# Antibody Fv variants against a Flavobacteriia RNA-binding S4 domain-containing protein

Target sequence: MDKKNFKLKEGQPYITLNNLLQVVGIAQTGGHAKIIIQNEEVLVNGLVETRIRNKLVIGDVINTNNIQIEIE

Starting Fv, numbered sequentially along each chain: VH: QVQLVQSGAEVKKPGASVKVSCKAFGYTFINYQIHWVRQAPGQGLEWVGWIYPLLGNANYAQKFQGRVTMTRDTSISTAYMELSRLRSDDTAVYYCARLHPTMEALDIWGQGTMVTVSS VL: DIQMTQSPSSVSASVGDRVTIACRASESIEKRLNWYQQRPGKAPQLLIYAASKLYSGVPSRFSGSGSGTDFTLTINSLQPEDFATYYCQQTNNRLSTFGGGTKLEIK

Co-folded model of the target and the binder:
Amino acid sequence: MDKKNFKLKEGQPYITLNNLLQVVGIAQTGGHAKIIIQNEEVLVNGLVETRIRNKLVIGDVINTNNIQIEIE
Amino acid sequence: QVQLVQSGAEVKKPGASVKVSCKAFGYTFINYQIHWVRQAPGQGLEWVGWIYPLLGNANYAQKFQGRVTMTRDTSISTAYMELSRLRSDDTAVYYCARLHPTMEALDIWGQGTMVTVSS
Amino acid sequence: DIQMTQSPSSVSASVGDRVTIACRASESIEKRLNWYQQRPGKAPQLLIYAASKLYSGVPSRFSGSGSGTDFTLTINSLQPEDFATYYCQQTNNRLSTFGGGTKLEIK
Repeated sequence: MDKKNFKLKEGQPYITLNNLLQVVGIAQTGGHAKIIIQNEEVLVNGLVETRIRNKLVIGDVINTNNIQIEIE
Repeated sequence: QVQLVQSGAEVKKPGASVKVSCKAFGYTFINYQIHWVRQAPGQGLEWVGWIYPLLGNANYAQKFQGRVTMTRDTSISTAYMELSRLRSDDTAVYYCARLHPTMEALDIWGQGTMVTVSS
Repeated sequence: DIQMTQSPSSVSASVGDRVTIACRASESIEKRLNWYQQRPGKAPQLLIYAASKLYSGVPSRFSGSGSGTDFTLTINSLQPEDFATYYCQQTNNRLSTFGGGTKLEIK
């Protein structure tokens, strides 16, 4: 299990799930992120998430592809 | 064999705090959110919040912000809910329940813990 | 927070009757709605998840329907063991809310 942190910029209230997967390099494209998410390969706070644009805020934990990401 | 076992009944005075425990058996504790739900005598169910034991992050109903803290000890597969500054209308049965990650539903419930707040 | 309004608050019915219980959300929750049965003195038990899917072991006389804001739980051919209080619940990745409950009494 690789562990990563993703820090929201000052004044940024959230990042969407599909954008997070692209920024951290898990997905190569938006289409790749969509496939990962819709295939139920992503957990947010232990819940399978299929909403591509799910808003992630400080304190959220994302698990996918043996990577754990904490939003901070 | 999957079950949640809660700590015993508590009697408290107004202004005190209470900490209820919820021990998990028969499944991988850190993989499932634990929700807390209370029920005052003769009343309906009221959601208090959840904790995700993997990192211990939690979220609470607005009504309880500032008075509730949810924690866990992963070494003994146990979740805790602490409610502070108790008042008489906090008298209730407090349940813990496990969230199934694909159903998005509370599939396993503890037996409940009666908390009585009286002078 | 999303408000969940359940109706009726109580209903009396006879064995063999069809009973319908309604639940309304203050905003669309798509199909993210669950139903629970609570018998007196017991913890709630899951009946239906995702608006319409029966949980394992739940009798087929229970059904759920709806999407968006308006949802129903239906019991076809009411049995004596169905005397209980029923709750709807919405949940999302952040917050959850229960309806006020419907007490089903057998005549």

All structures and outcomes reported here are model predictions, plausible but not confirmed by measurement.

## Heavy- and light-chain contacts around target N45, L47 and R51

The first mutant, heavy Y52L, replaced a CDR-H2 tyrosine that lay against target N45, G46 and V61. It was predicted to bind more weakly than the starting design, which remained the current lead. The model could not place the mutant reliably. Leucine probably covered this surface less well than the broad aromatic ring.

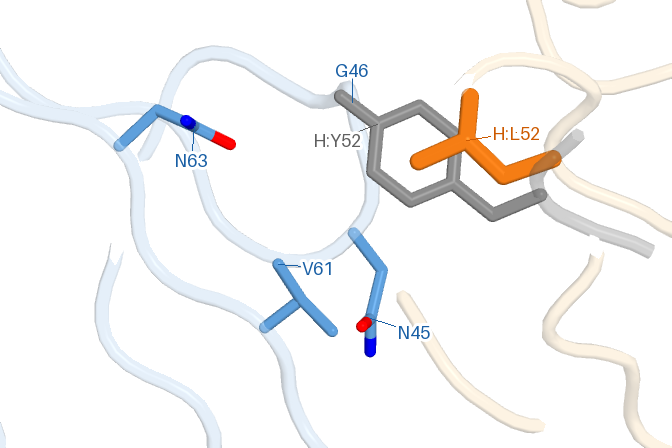
Heavy Y52L, with the old side chain in gray, the new one in orange, and target N45, G46, V61 and N63 in blue. The close-ups each come from a single predicted structure, whose polar contacts are dashed; only those that persist from model to model count as bonds in the text.

Light E30D shortened a CDR-L1 glutamate that only grazed target R51. Computed binding stayed about level, and the change was not kept. The aspartate had no consistent target contact, suggesting that the original one had contributed little.

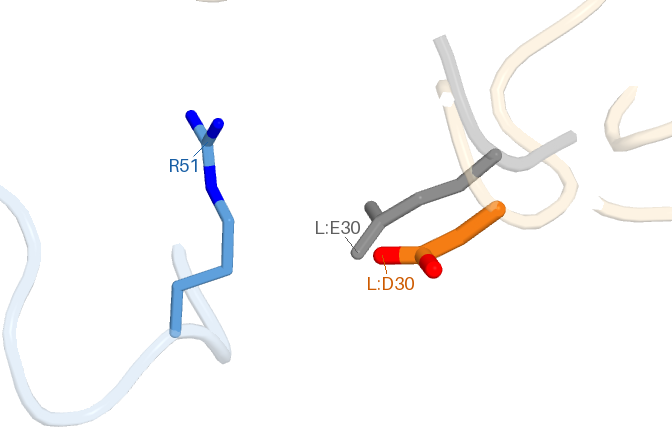
Light E30D, shown with target R51.

In CDR-L3, light N93L replaced an asparagine that rested on target V44 and L47. The modelled interaction became far weaker, and the asparagine was retained. No dependable binding geometry emerged. Despite its hydrophobic neighbours, the position may require the smaller size or polar amide of asparagine.

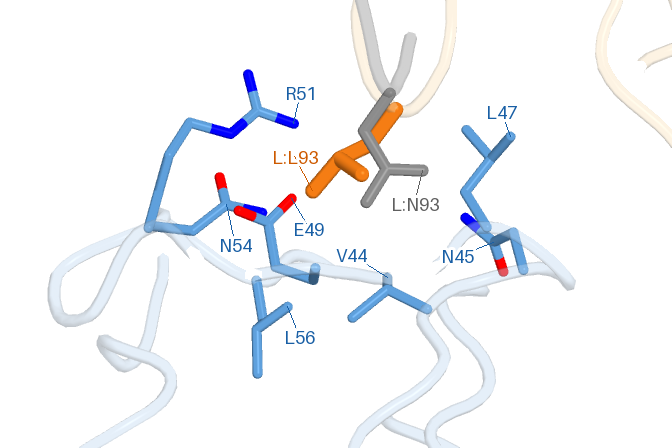
Light N93L, with target residues including V44, L47, E49 and R51.

Heavy Q33S shortened the CDR-H1 glutamine that hydrogen-bonded to the backbone of target N45. This change was predicted to diminish binding greatly and was dropped. The resulting complex was uncertain, but serine was plausibly too short to reach the same backbone partner.

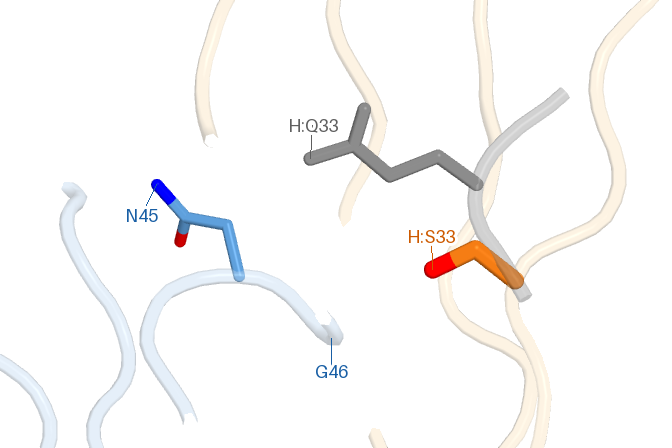
Heavy Q33S, shown with target N45 and G46.

## Heavy-chain contacts along the target N45–V48 loop

Heavy E104H exchanged a CDR-H3 glutamate that packed against target L47. The mutant was predicted to bind more tightly and became the current lead. Histidine kept that packing and added a hydrogen bond to the backbone of target V48. Elsewhere, heavy Q33 gained contact with target L47, while heavy N57 lost its hydrogen bond to the backbone of target G59. The gain probably reflected the new bond, the removal of a charge beside a hydrophobic residue, or both.

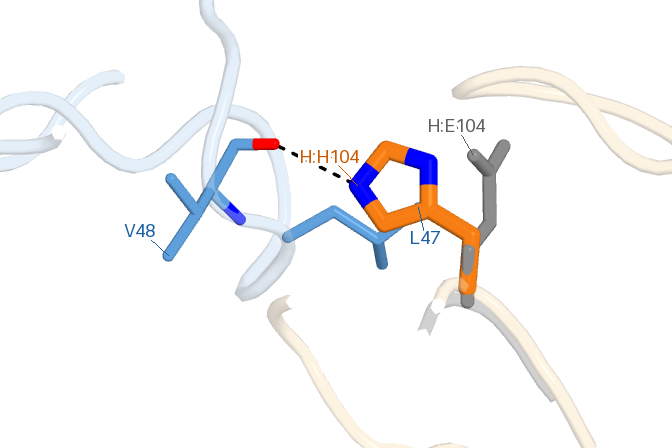
Heavy E104H, shown with target L47 and V48.

On this background, heavy Y52N replaced the tyrosine that now covered target N45 and G46. Computed binding fell sharply, so the tyrosine stayed. The mutant had no trustworthy placement. Since neither an aliphatic nor a small polar residue had substituted for it, the ring's flat face seemed important against this asparagine–glycine segment.

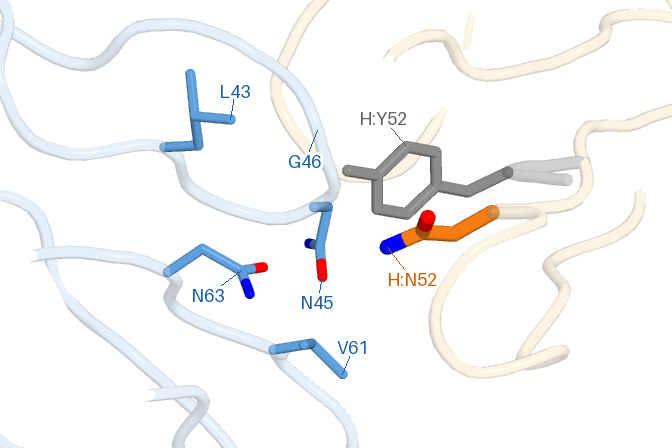
Heavy Y52N, with target residues including N45, G46 and V61.

Heavy Q33W put a bulky indole in place of the glutamine, which bonded to the target N45 backbone and touched target L47. The mutant was expected to be a much weaker binder and was set aside. Its contacts could not be assigned with confidence. Tryptophan may have crowded the loop without reproducing the hydrogen bond.

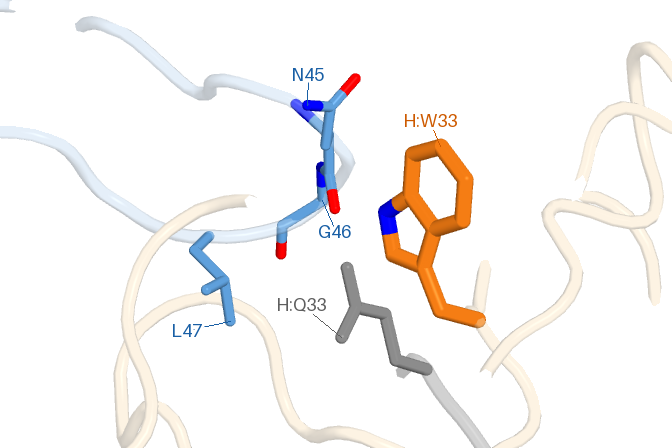
Heavy Q33W, shown with target N45, G46 and L47.

Heavy Q33M replaced the same glutamine, beside target N45 and L47, with a nonpolar residue of similar length. The modelled interaction again weakened greatly, and glutamine was kept. The model settled on no reliable complex. With smaller, larger and similarly sized replacements all disfavored, the amide's hydrogen bond was the likeliest requirement.

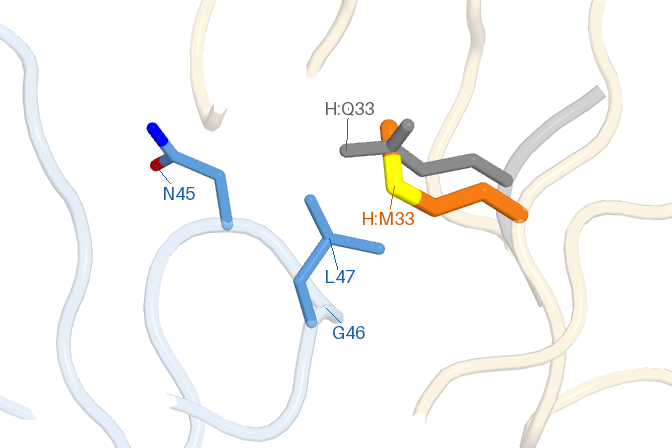
Heavy Q33M, shown with target N45, G46 and L47.

Heavy H104Q exchanged the histidine that contacted target L47 and bonded to the target V48 backbone. Predicted binding was essentially unchanged, and the current lead kept histidine. Glutamine reproduced both interactions, suggesting that an uncharged hydrogen-bonding side chain mattered more than the ring itself.

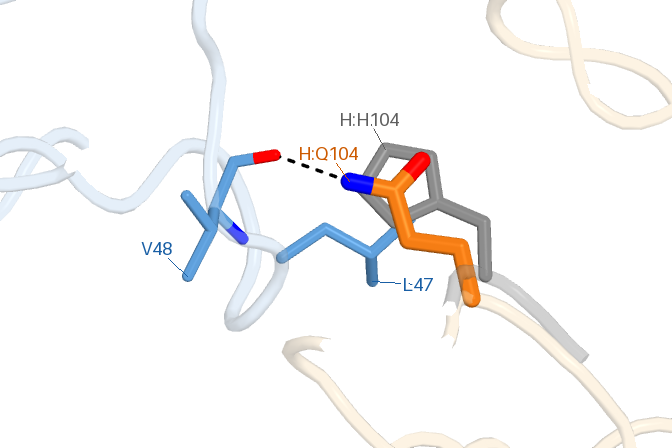
Heavy H104Q, shown with target L47 and V48.

Also in CDR-H3, heavy L99H replaced a leucine that leaned on target L47. Computed binding hardly moved, and the change was not adopted. Histidine maintained the contact, and heavy P101 also came to rest on target L47. The position apparently tolerated a more polar side chain when packing was preserved.

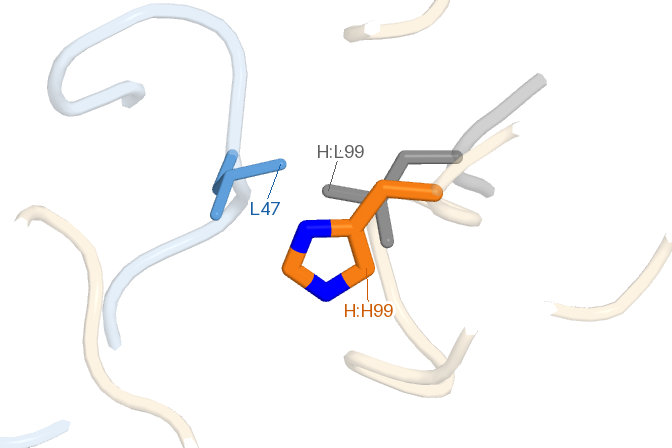
Heavy L99H, shown with target L47.

## CDR-H2 and CDR-L3 at the target G59–V61 strand

Heavy L55V shortened a CDR-H2 leucine that touched target V61 and Q68. The change was predicted to boost binding greatly, and this mutant, which also carried heavy E104H, became the current lead. Valine still met target V61 but no longer packed against target Q68, and heavy N57 recovered its hydrogen bond to the target G59 backbone. The smaller side chain may have let CDR-H2 settle more closely against the strand.

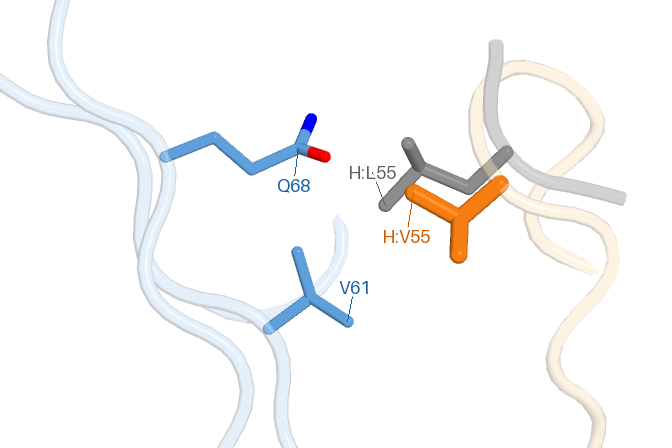
Heavy L55V, shown with target V61 and Q68.

Heavy N57D put a carboxylate in place of the amide that hydrogen-bonded to target N45 and the target G59 backbone. The mutant was predicted to bind far more weakly and was discarded. Those bonds disappeared, and the aspartate lay near the likewise negative target E70. Loss of the side-chain hydrogen-bond donor and charge repulsion probably both contributed.

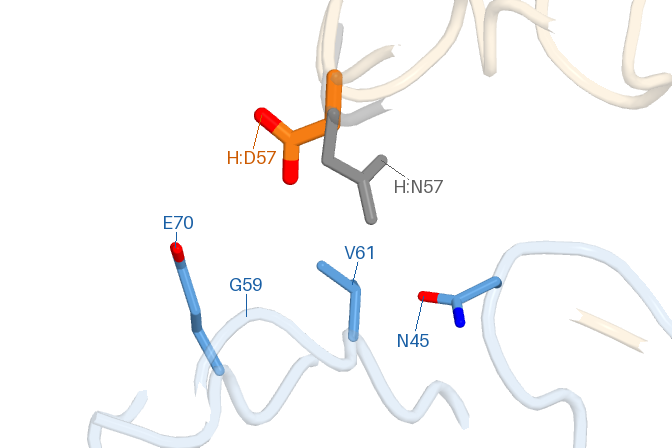
Heavy N57D, shown with target N45, G59, V61 and E70.

Light R94K exchanged the CDR-L3 arginine that formed a salt bridge with target D60. The modelled interaction was about as strong as before, and arginine was retained. Lysine preserved the bridge, hydrogen-bonded to the target K55 backbone and touched target V57, while light N93 gained a hydrogen bond to target E49. These additions brought no evident benefit, and either positive residue appeared sufficient.

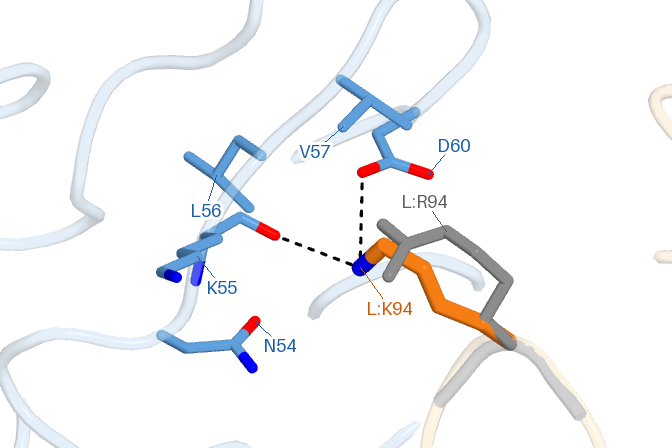
Light R94K, with target residues including K55, V57 and D60.

## Heavy-chain positions facing target L47, N63 and Q68

Heavy L99M replaced the leucine packed against target L47 with a longer, unbranched side chain. Computed binding went up, and the change joined heavy L55V/E104H in the current lead. Methionine kept the same contact, and the new interactions appeared on the light chain: N92 hydrogen-bonded to target R51 through its backbone and side chain, and light N93 also bonded to that arginine. The flexible methionine may have allowed the Fv to shift, although its own contacts did not explain the gain.

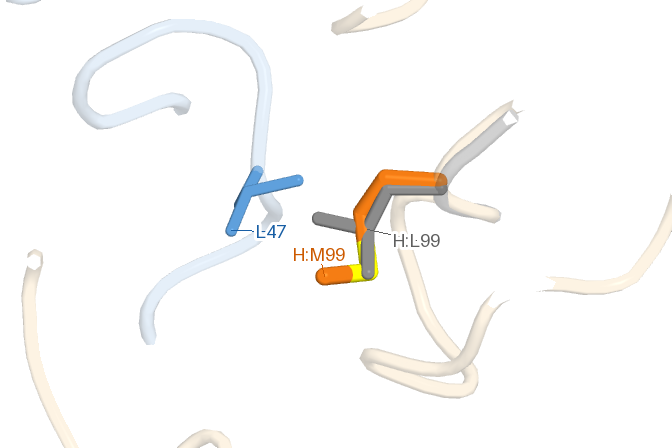
Heavy L99M, shown with target L47.

Heavy L54Q replaced a CDR-H2 leucine that made only glancing contact with target N63 and Q68. The mutant was expected to bind about as well as the current lead and was not carried forward. Glutamine hydrogen-bonded to both residues, but these bonds may merely have replaced equivalent ones to water.

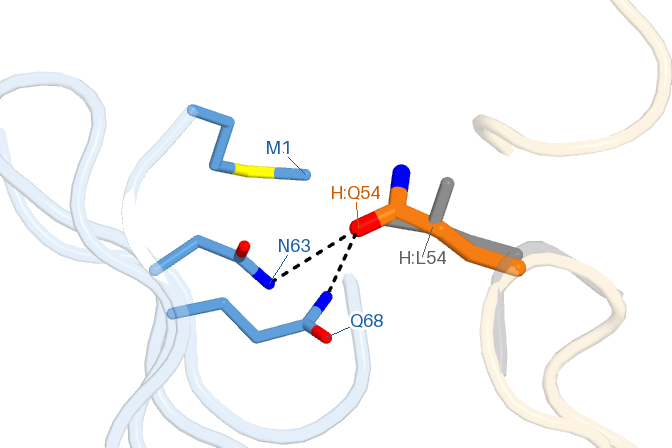
Heavy L54Q, shown with target M1, N63 and Q68.

## The interface as a whole

The best design of the series was heavy L55V/L99M/E104H, which was predicted to bind far more tightly than the starting Fv.

Final sequence: VH: QVQLVQSGAEVKKPGASVKVSCKAFGYTFINYQIHWVRQAPGQGLEWVGWIYPLVGNANYAQKFQGRVTMTRDTSISTAYMELSRLRSDDTAVYYCARMHPTMHALDIWGQGTMVTVSS VL: DIQMTQSPSSVSASVGDRVTIACRASESIEKRLNWYQQRPGKAPQLLIYAASKLYSGVPSRFSGSGSGTDFTLTINSLQPEDFATYYCQQTNNRLSTFGGGTKLEIK

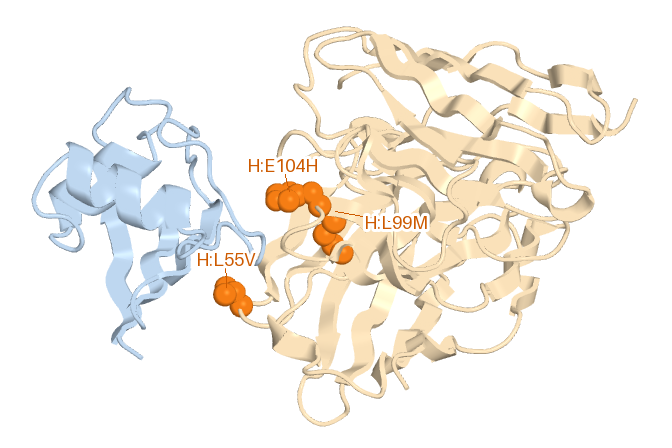
The final complex, with the target in pale blue, the binder in pale orange, and the side chains of heavy L55V/L99M/E104H as orange spheres.

The predictions favored a binder that held the target N45–V48 loop through close packing and hydrogen bonds to its backbone. The most sensitive positions called for glutamine at heavy 33 to reach the target N45 backbone, tyrosine at heavy 52 over target N45 and G46, asparagine at heavy 57 between target N45 and G59, and asparagine at light 93, which bonded to target R51 in the final complex. Heavy W50, P101 and T102 also contacted the loop but were not varied.

Around this core, the model preferred a compact valine at heavy 55 against target V61, methionine at heavy 99 against target L47, and histidine or glutamine at heavy 104 to engage the target V48 backbone. Either arginine or lysine suited light 94, opposite target D60.

The predictions argued against removing the ring at heavy 52, replacing the amides at heavy 33 and light 93, or placing acidic residues at heavy 57 and 104. Extra contacts alone, as seen at heavy 54 and light 94, were not enough to raise computed binding.